# Fitting a minibinder to a helix-turn-helix surface

How does a small protein grip a surface that mixes positive charge, exposed backbone and oily side chains? This site on a helix-turn-helix transcriptional regulator from Prevotella has all of these. Its polar groups need partners to replace the water they lose on binding, while its nonpolar patches need a matching shape.

The target sequence: MSRNENRKQIGKLLSHKREEKGITIEQLAIKTGLSETNLKRIEEGRYNIGVDMLMNIINALETKILLV

The starting design, a helical minibinder of 83 residues: SESLEDLIDRYNDISNRVMKANVKKDEARDLLDRAKDLKSDLERALDRAKKAGDKKLVKSLEYLISDIEEVIDAAKDALKERQ

In silico complex, binder last:
Amino acid sequence: MSRNENRKQIGKLLSHKREEKGITIEQLAIKTGLSETNLKRIEEGRYNIGVDMLMNIINALETKILLV
Amino acid sequence: SESLEDLIDRYNDISNRVMKANVKKDEARDLLDRAKDLKSDLERALDRAKKAGDKKLVKSLEYLISDIEEVIDAAKDALKERQ
């Protein structure tokens, strides 16, 4: 199981939820305190981000993680 | 020598900070230097792990080297973009 595949999967879920809510990268950057460049790269799955940074983004999107 | 846990902690500290929008040019320079130092230390740890035949540690260190290279790029971008 590739670590890069996990990061890309999570990044796509974040991008989809952001777009679904009509939130721009600029708006999410303001809410999270992350740079726009790094948010784009997080959505592309480039970085090994920690759980706290992931939850910062989840909370800024006003959504939640659900395990099924 | 520095443990894998210590190396991971250094990675997390640099990574978490470098991605913030409020990192100024002087701090970006410091983060870049720290990231390069960590990469060098990881490379030395990798050489020792290879000589010891510790395949699990080799794999972990190779992942961290790949991860820190992306953080180095992030620090370089911050250095170019910030005041």

The binder meets the target with helix 1, the loop after it and helix 3. Each variant adds one mutation to the template, the best design so far, and is compared with it. All structures and binding changes here are computed by a model, not measured.

## 1. E81A

Problem: What happens when a glutamate on binder helix 3 is trimmed to alanine?

Solution: E81A ranks lower. E81 only grazes target T37, and alanine finds no stable partner. In the binder's loop, K20 and A21 also lose their packing against target L34 and S35, respectively. These indirect losses may account for the result.

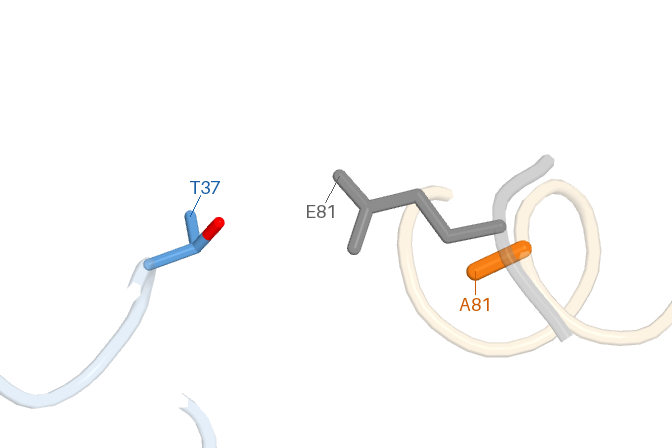
E81A near target T37, with the old side chain gray, the new one orange and the target blue. These views use one predicted model apiece and draw its polar contacts as dashes; only those that persist from model to model count as bonds in the text.

## 2. D67Y

Problem: Can tyrosine replace an aspartate on helix 3?

Solution: D67Y scores far below the template. D67 forms a salt bridge with target R7, and both hydrogen-bonds to and rests against target N48. The variant cannot be placed reliably, so its contacts are unknown, but a bulky neutral ring is probably a poor substitute for a compact charge.

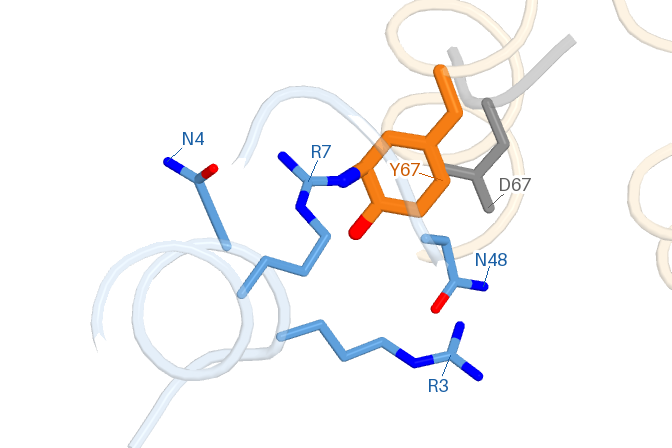
D67Y with target R3, N4, R7 and N48.

## 3. K20M

Problem: How does methionine compare with lysine in the binder's loop?

Solution: K20M is computed to be favorable and joins the template. Lysine lies against target L34, whereas methionine contacts G33 as well. A similarly long but uncharged chain may settle against this target loop at less cost in shedding water.

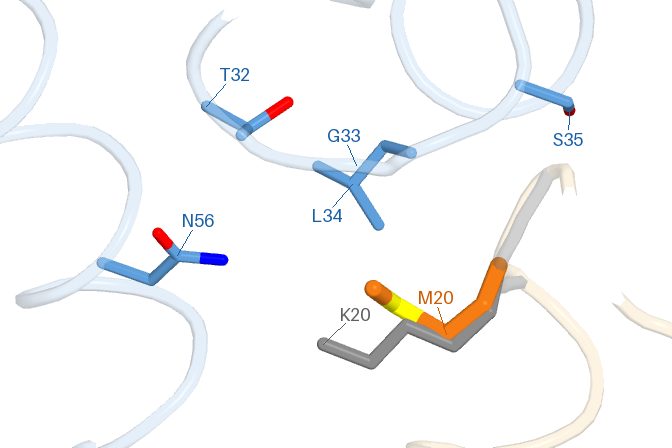
K20M beside target T32, G33, L34 and S35.

## 4. Y11T

Problem: Can threonine's hydroxyl stand in for tyrosine's on helix 1?

Solution: Y11T underperforms in silico. Y11 hydrogen-bonds to the backbone of target N48, while threonine makes no lasting contact, presumably for lack of reach. Binder V18 gains a backbone hydrogen bond with target N38, but packing is lost elsewhere against target N48, I49 and M53.

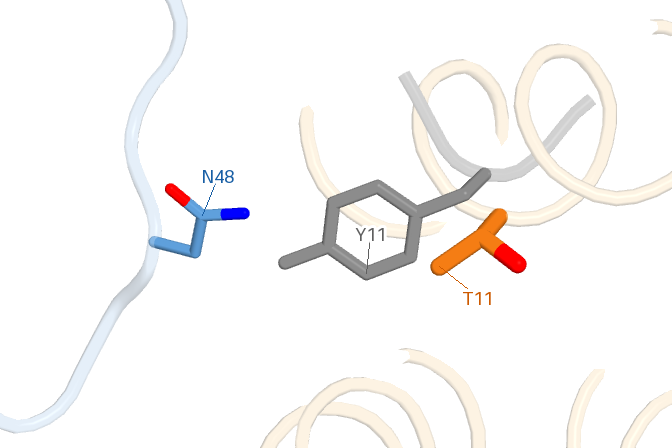
Y11T next to target N48.

## 5. Y63E

Problem: What does a negative charge do at position 63 of helix 3?

Solution: Y63E ranks about level with the template, which keeps Y63. Tyrosine leans on target R3, and glutamate preserves that packing while adding a salt bridge and a backbone hydrogen bond. The cost of dehydrating the charges may cancel their attraction.

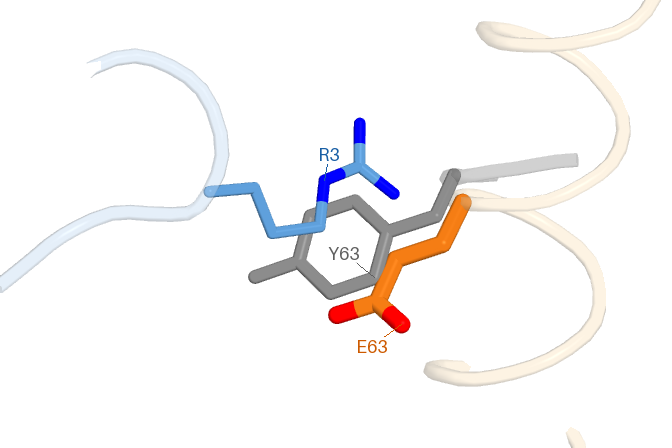
Y63E alongside target R3.

## 6. A21Y

Problem: How does the binder's loop respond to an aromatic ring?

Solution: A21Y is predicted to be very harmful. The backbone-to-backbone hydrogen bond with target G33 survives, and packing spreads from target S35 to include G33 and L34. These contacts do not explain the drop, though accommodating the ring may strain the closely paired loops.

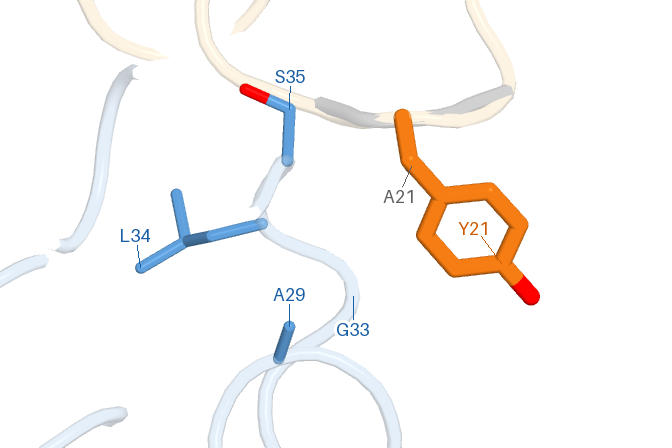
A21Y with target A29, G33, L34 and S35.

## 7. M20A

Problem: Is a methyl group enough at loop position 20?

Solution: M20A scores below the template. Methionine sits against target G33 and L34, while alanine merely brushes them and S35. Methionine's earlier advantage therefore seems to involve its reach, beyond simply removing lysine's charge.

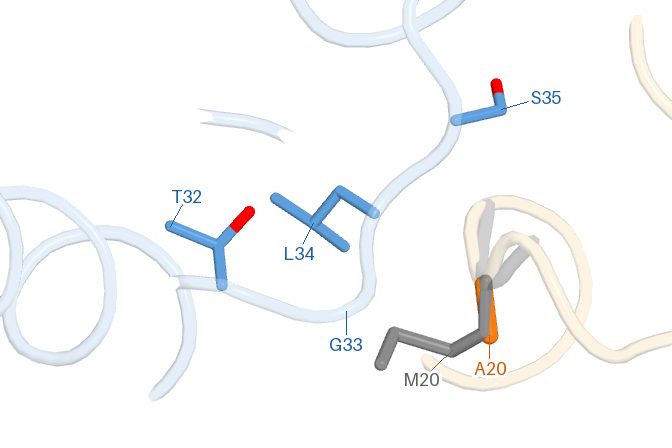
M20A near target T32, G33, L34 and S35.

## 8. N12Y

Problem: What follows when an asparagine on helix 1 becomes tyrosine?

Solution: N12Y outperforms the template in silico and is carried forward with K20M. N12 has no consistent target partner. Tyrosine hydrogen-bonds to target N48 and lies against N48 and G50, suggesting that its ring and polar tip span a gap that asparagine cannot.

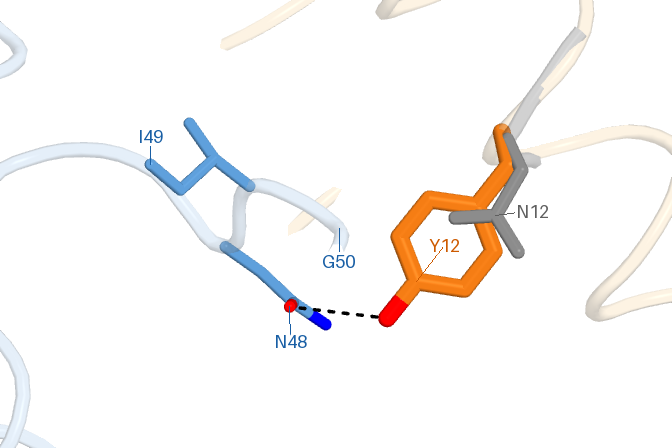
N12Y beside target N48, I49 and G50.

## 9. S60A

Problem: Does it matter if a serine on helix 3 loses its hydroxyl?

Solution: S60A is computed to be unfavorable. Neither residue engages the target steadily. Elsewhere, binder N16 leaves target M53, while gains include a salt bridge between binder E70 and target R41. These mixed shifts offer no clear explanation.

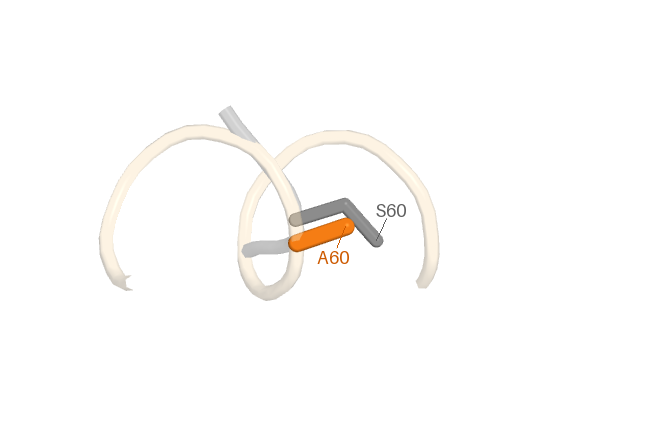
S60A, with no target residue close enough to draw.

## 10. R44D

Problem: What does reversing a charge on binder helix 2 do?

Solution: R44D ranks lower. Neither side chain holds a target contact, and the modest gains elsewhere do not explain the result. The reversal might disturb the binder's own electrostatics or helix stability.

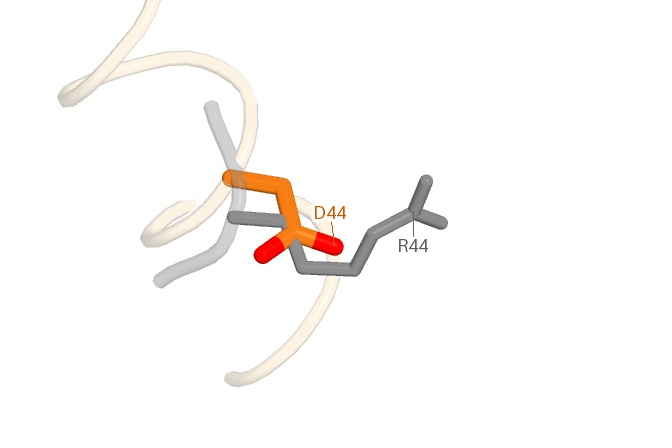
R44D, with no target residue in drawing range.

## 11. E81W

Problem: How does tryptophan fare at position 81 of helix 3?

Solution: E81W is predicted to be harmless but no help, so E81 stays. Glutamate's faint touch on target T37 gives way to no persistent contact. The charge appears dispensable in this template, and the local contacts do not reveal why alanine fares differently.

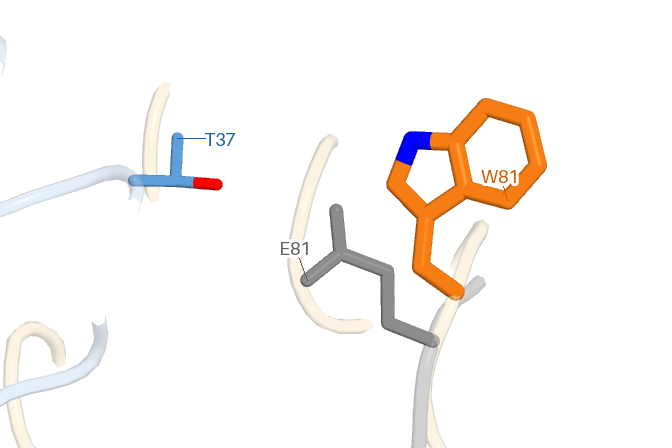
E81W near target T37.

## 12. Y12M

Problem: Can methionine take over from the new tyrosine on helix 1?

Solution: Y12M is predicted to be harmful. Methionine still meets target G50 but gives up the hydrogen bond and packing with N48. Although binder E81 gains a hydrogen bond to target T37, the result suggests that engaging N48 is part of tyrosine's value.

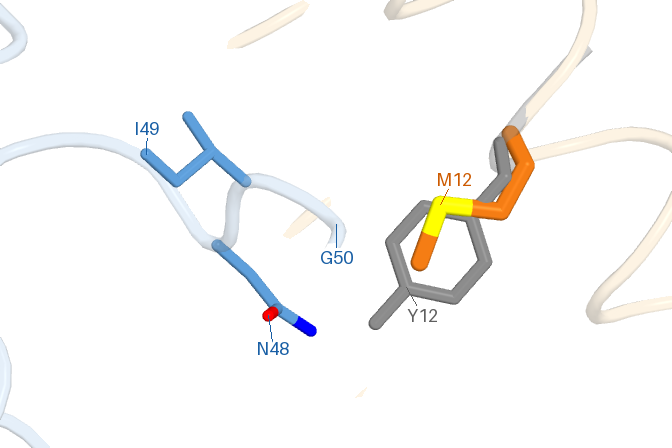
Y12M with target N48, I49 and G50.

## 13. D77W

Problem: What comes of swapping aspartate for tryptophan at position 77 of helix 3?

Solution: D77W scores about the same and is not adopted. A salt bridge with target R41 is exchanged for packing against T37. The different interactions may be worth roughly the same here.

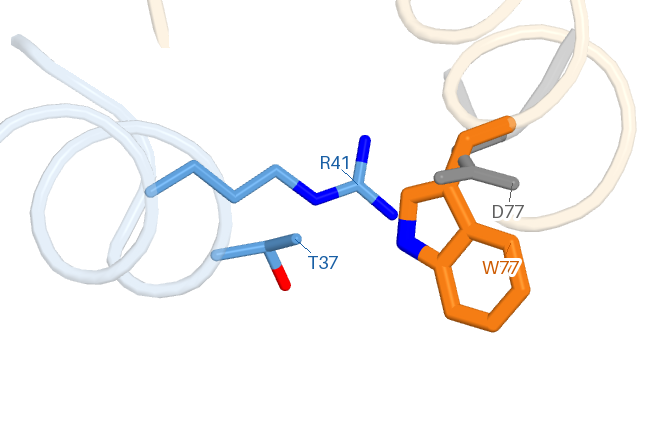
D77W alongside target T37 and R41.

## 14. A74F

Problem: What if an alanine on helix 3 grows into phenylalanine?

Solution: A74F ranks far lower. Alanine nestles against target Y47, and phenylalanine reaches R41 too, but the surrounding contacts rearrange. Binder S15 gains hydrogen bonding to target Y47, while binder Y11 loses its packing and Y12 its hydrogen bond at target N48. The ring may be wedging the partners out of register.

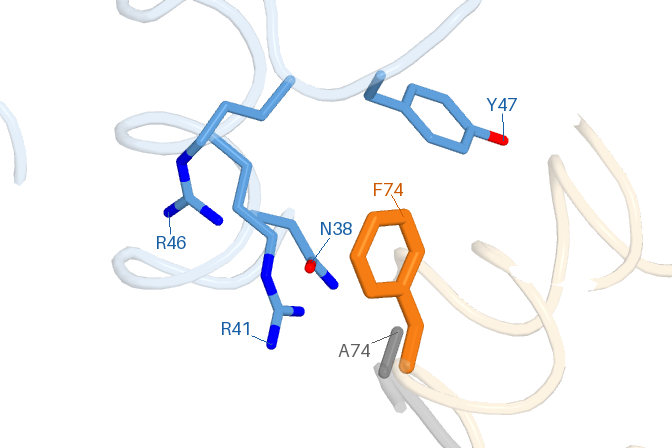
A74F among target N38, R41, R46 and Y47.

## 15. D67E

Problem: How does the same charge on a longer side chain perform at position 67?

Solution: D67E is computed to be strongly unfavorable. In this template, D67 pairs with target R3 and R7 and hydrogen-bonds to N48. Glutamate retains only the R7 salt bridge, and binder Y11 also loses its hold on N48. One extra methylene apparently spoils the geometry of this network.

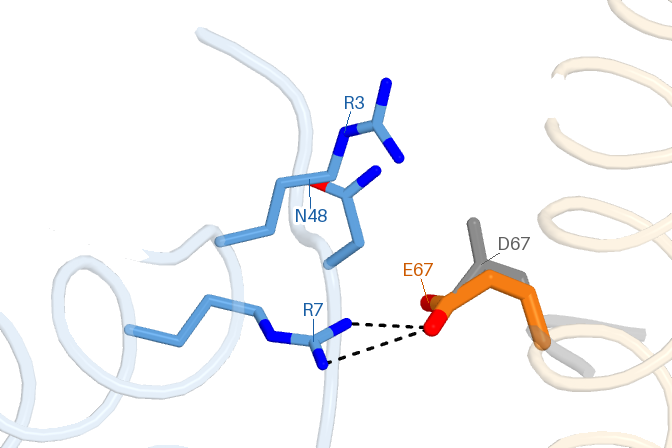
D67E with target R3, R7 and N48.

## 16. V18A

Problem: What is the effect of shrinking a valine on helix 1?

Solution: V18A underperforms in silico. Both residues only skim target N38, and helix 3 actually gains packing against the target, so the contacts leave this outcome unexplained. Valine may help support the binder's own shape.

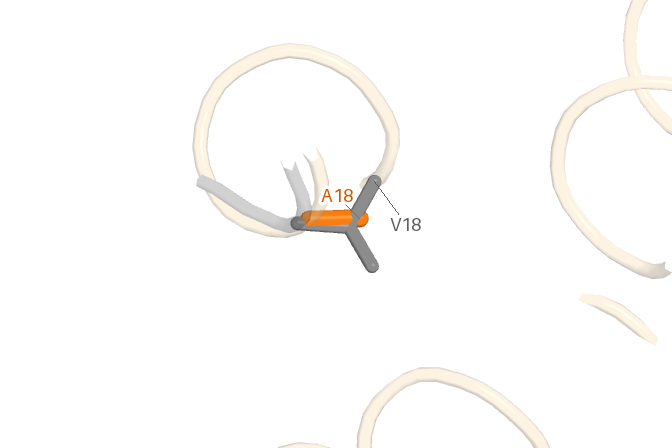
V18A, with no target residue near enough to show.

## 17. A74L

Problem: How does leucine, smaller and more flexible than phenylalanine, suit position 74?

Solution: A74L scores far below the template. Like phenylalanine, leucine keeps alanine's contact with target Y47 and adds R41. The shared outcome suggests that the trouble is bulk, which could keep helix 3 from approaching closely.

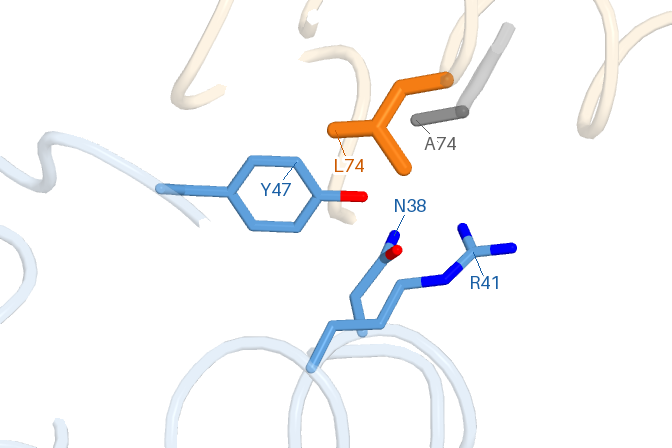
A74L beside target N38, R41 and Y47.

## 18. A21I

Problem: What does a branched aliphatic side chain do at loop position 21?

Solution: A21I ranks much lower. It preserves the backbone hydrogen bond to target G33 and the contact with S35, adding packing against G33. As with tyrosine, no lost contact explains the penalty. The loop probably needs a small residue to sit comfortably.

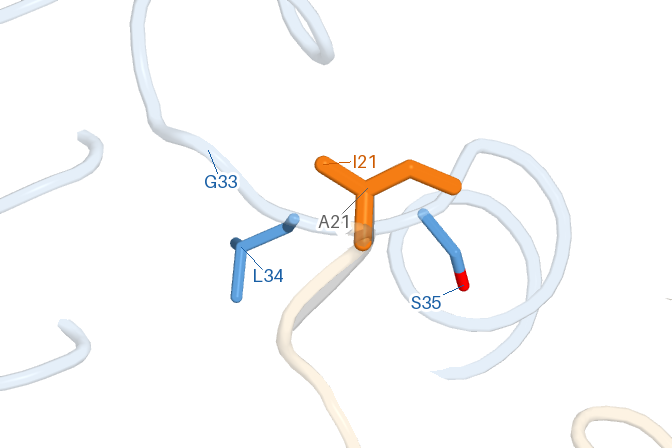
A21I near target G33, L34 and S35.

## 19. M19R

Problem: Can arginine replace methionine at the end of helix 1?

Solution: M19R is predicted to be severely harmful. M19 tucks against target N38, Y47 and I49, and its backbone hydrogen-bonds to that of S35. Arginine keeps most of this, trading I49 for M53. The likely cost is placing a charge in largely nonpolar surroundings.

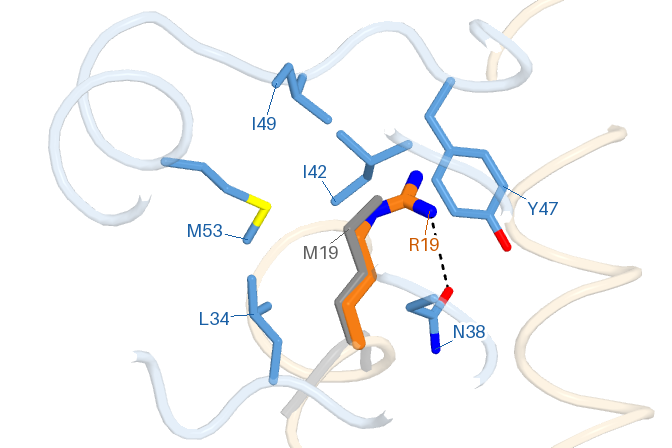
M19R among target L34, N38, I42, Y47, I49 and M53.

## What this target wants

The best design carries K20M+N12Y. It ranks higher than the starting design, and its interface is predicted with confidence.

Its sequence: SESLEDLIDRYYDISNRVMMANVKKDEARDLLDRAKDLKSDLERALDRAKKAGDKKLVKSLEYLISDIEEVIDAAKDALKERQ

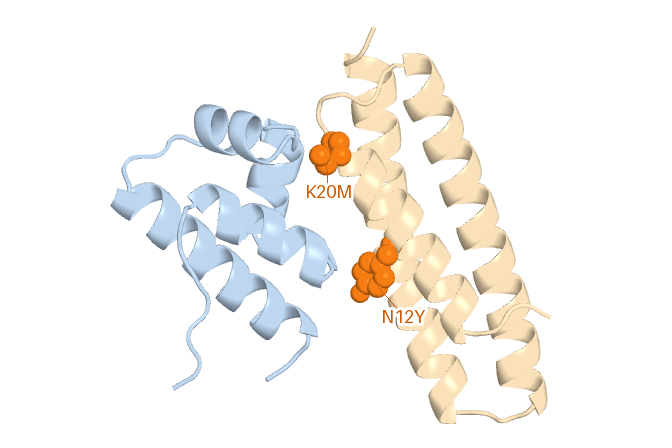
The final complex, with the target pale blue, the binder pale orange and the K20M+N12Y side chains as orange spheres.

Around target N48, the predictions favor tyrosines at binder positions 11 and 12, where they combine packing with hydrogen bonds. They also favor aspartate specifically at binder position 67, linking target N48, R3 and R7.

Along the target's G33 to S35 loop, the modelled interface relies on backbone hydrogen bonds from binder M19 and A21. Methionine is preferred at position 19, against target Y47 and I49, and at position 20, against the loop itself. Alanine is preferred at binder positions 21 and 74, where room seems limited.

Binder positions 63, 77 and 81 each tolerate a very different side chain without predicted gain. The predictions argue most strongly against bulk at 21 or 74, arginine at 19 and a larger residue at 67. They also favor keeping binder V18, R44 and S60, a reminder that a residue with little or no target contact is not necessarily free to change.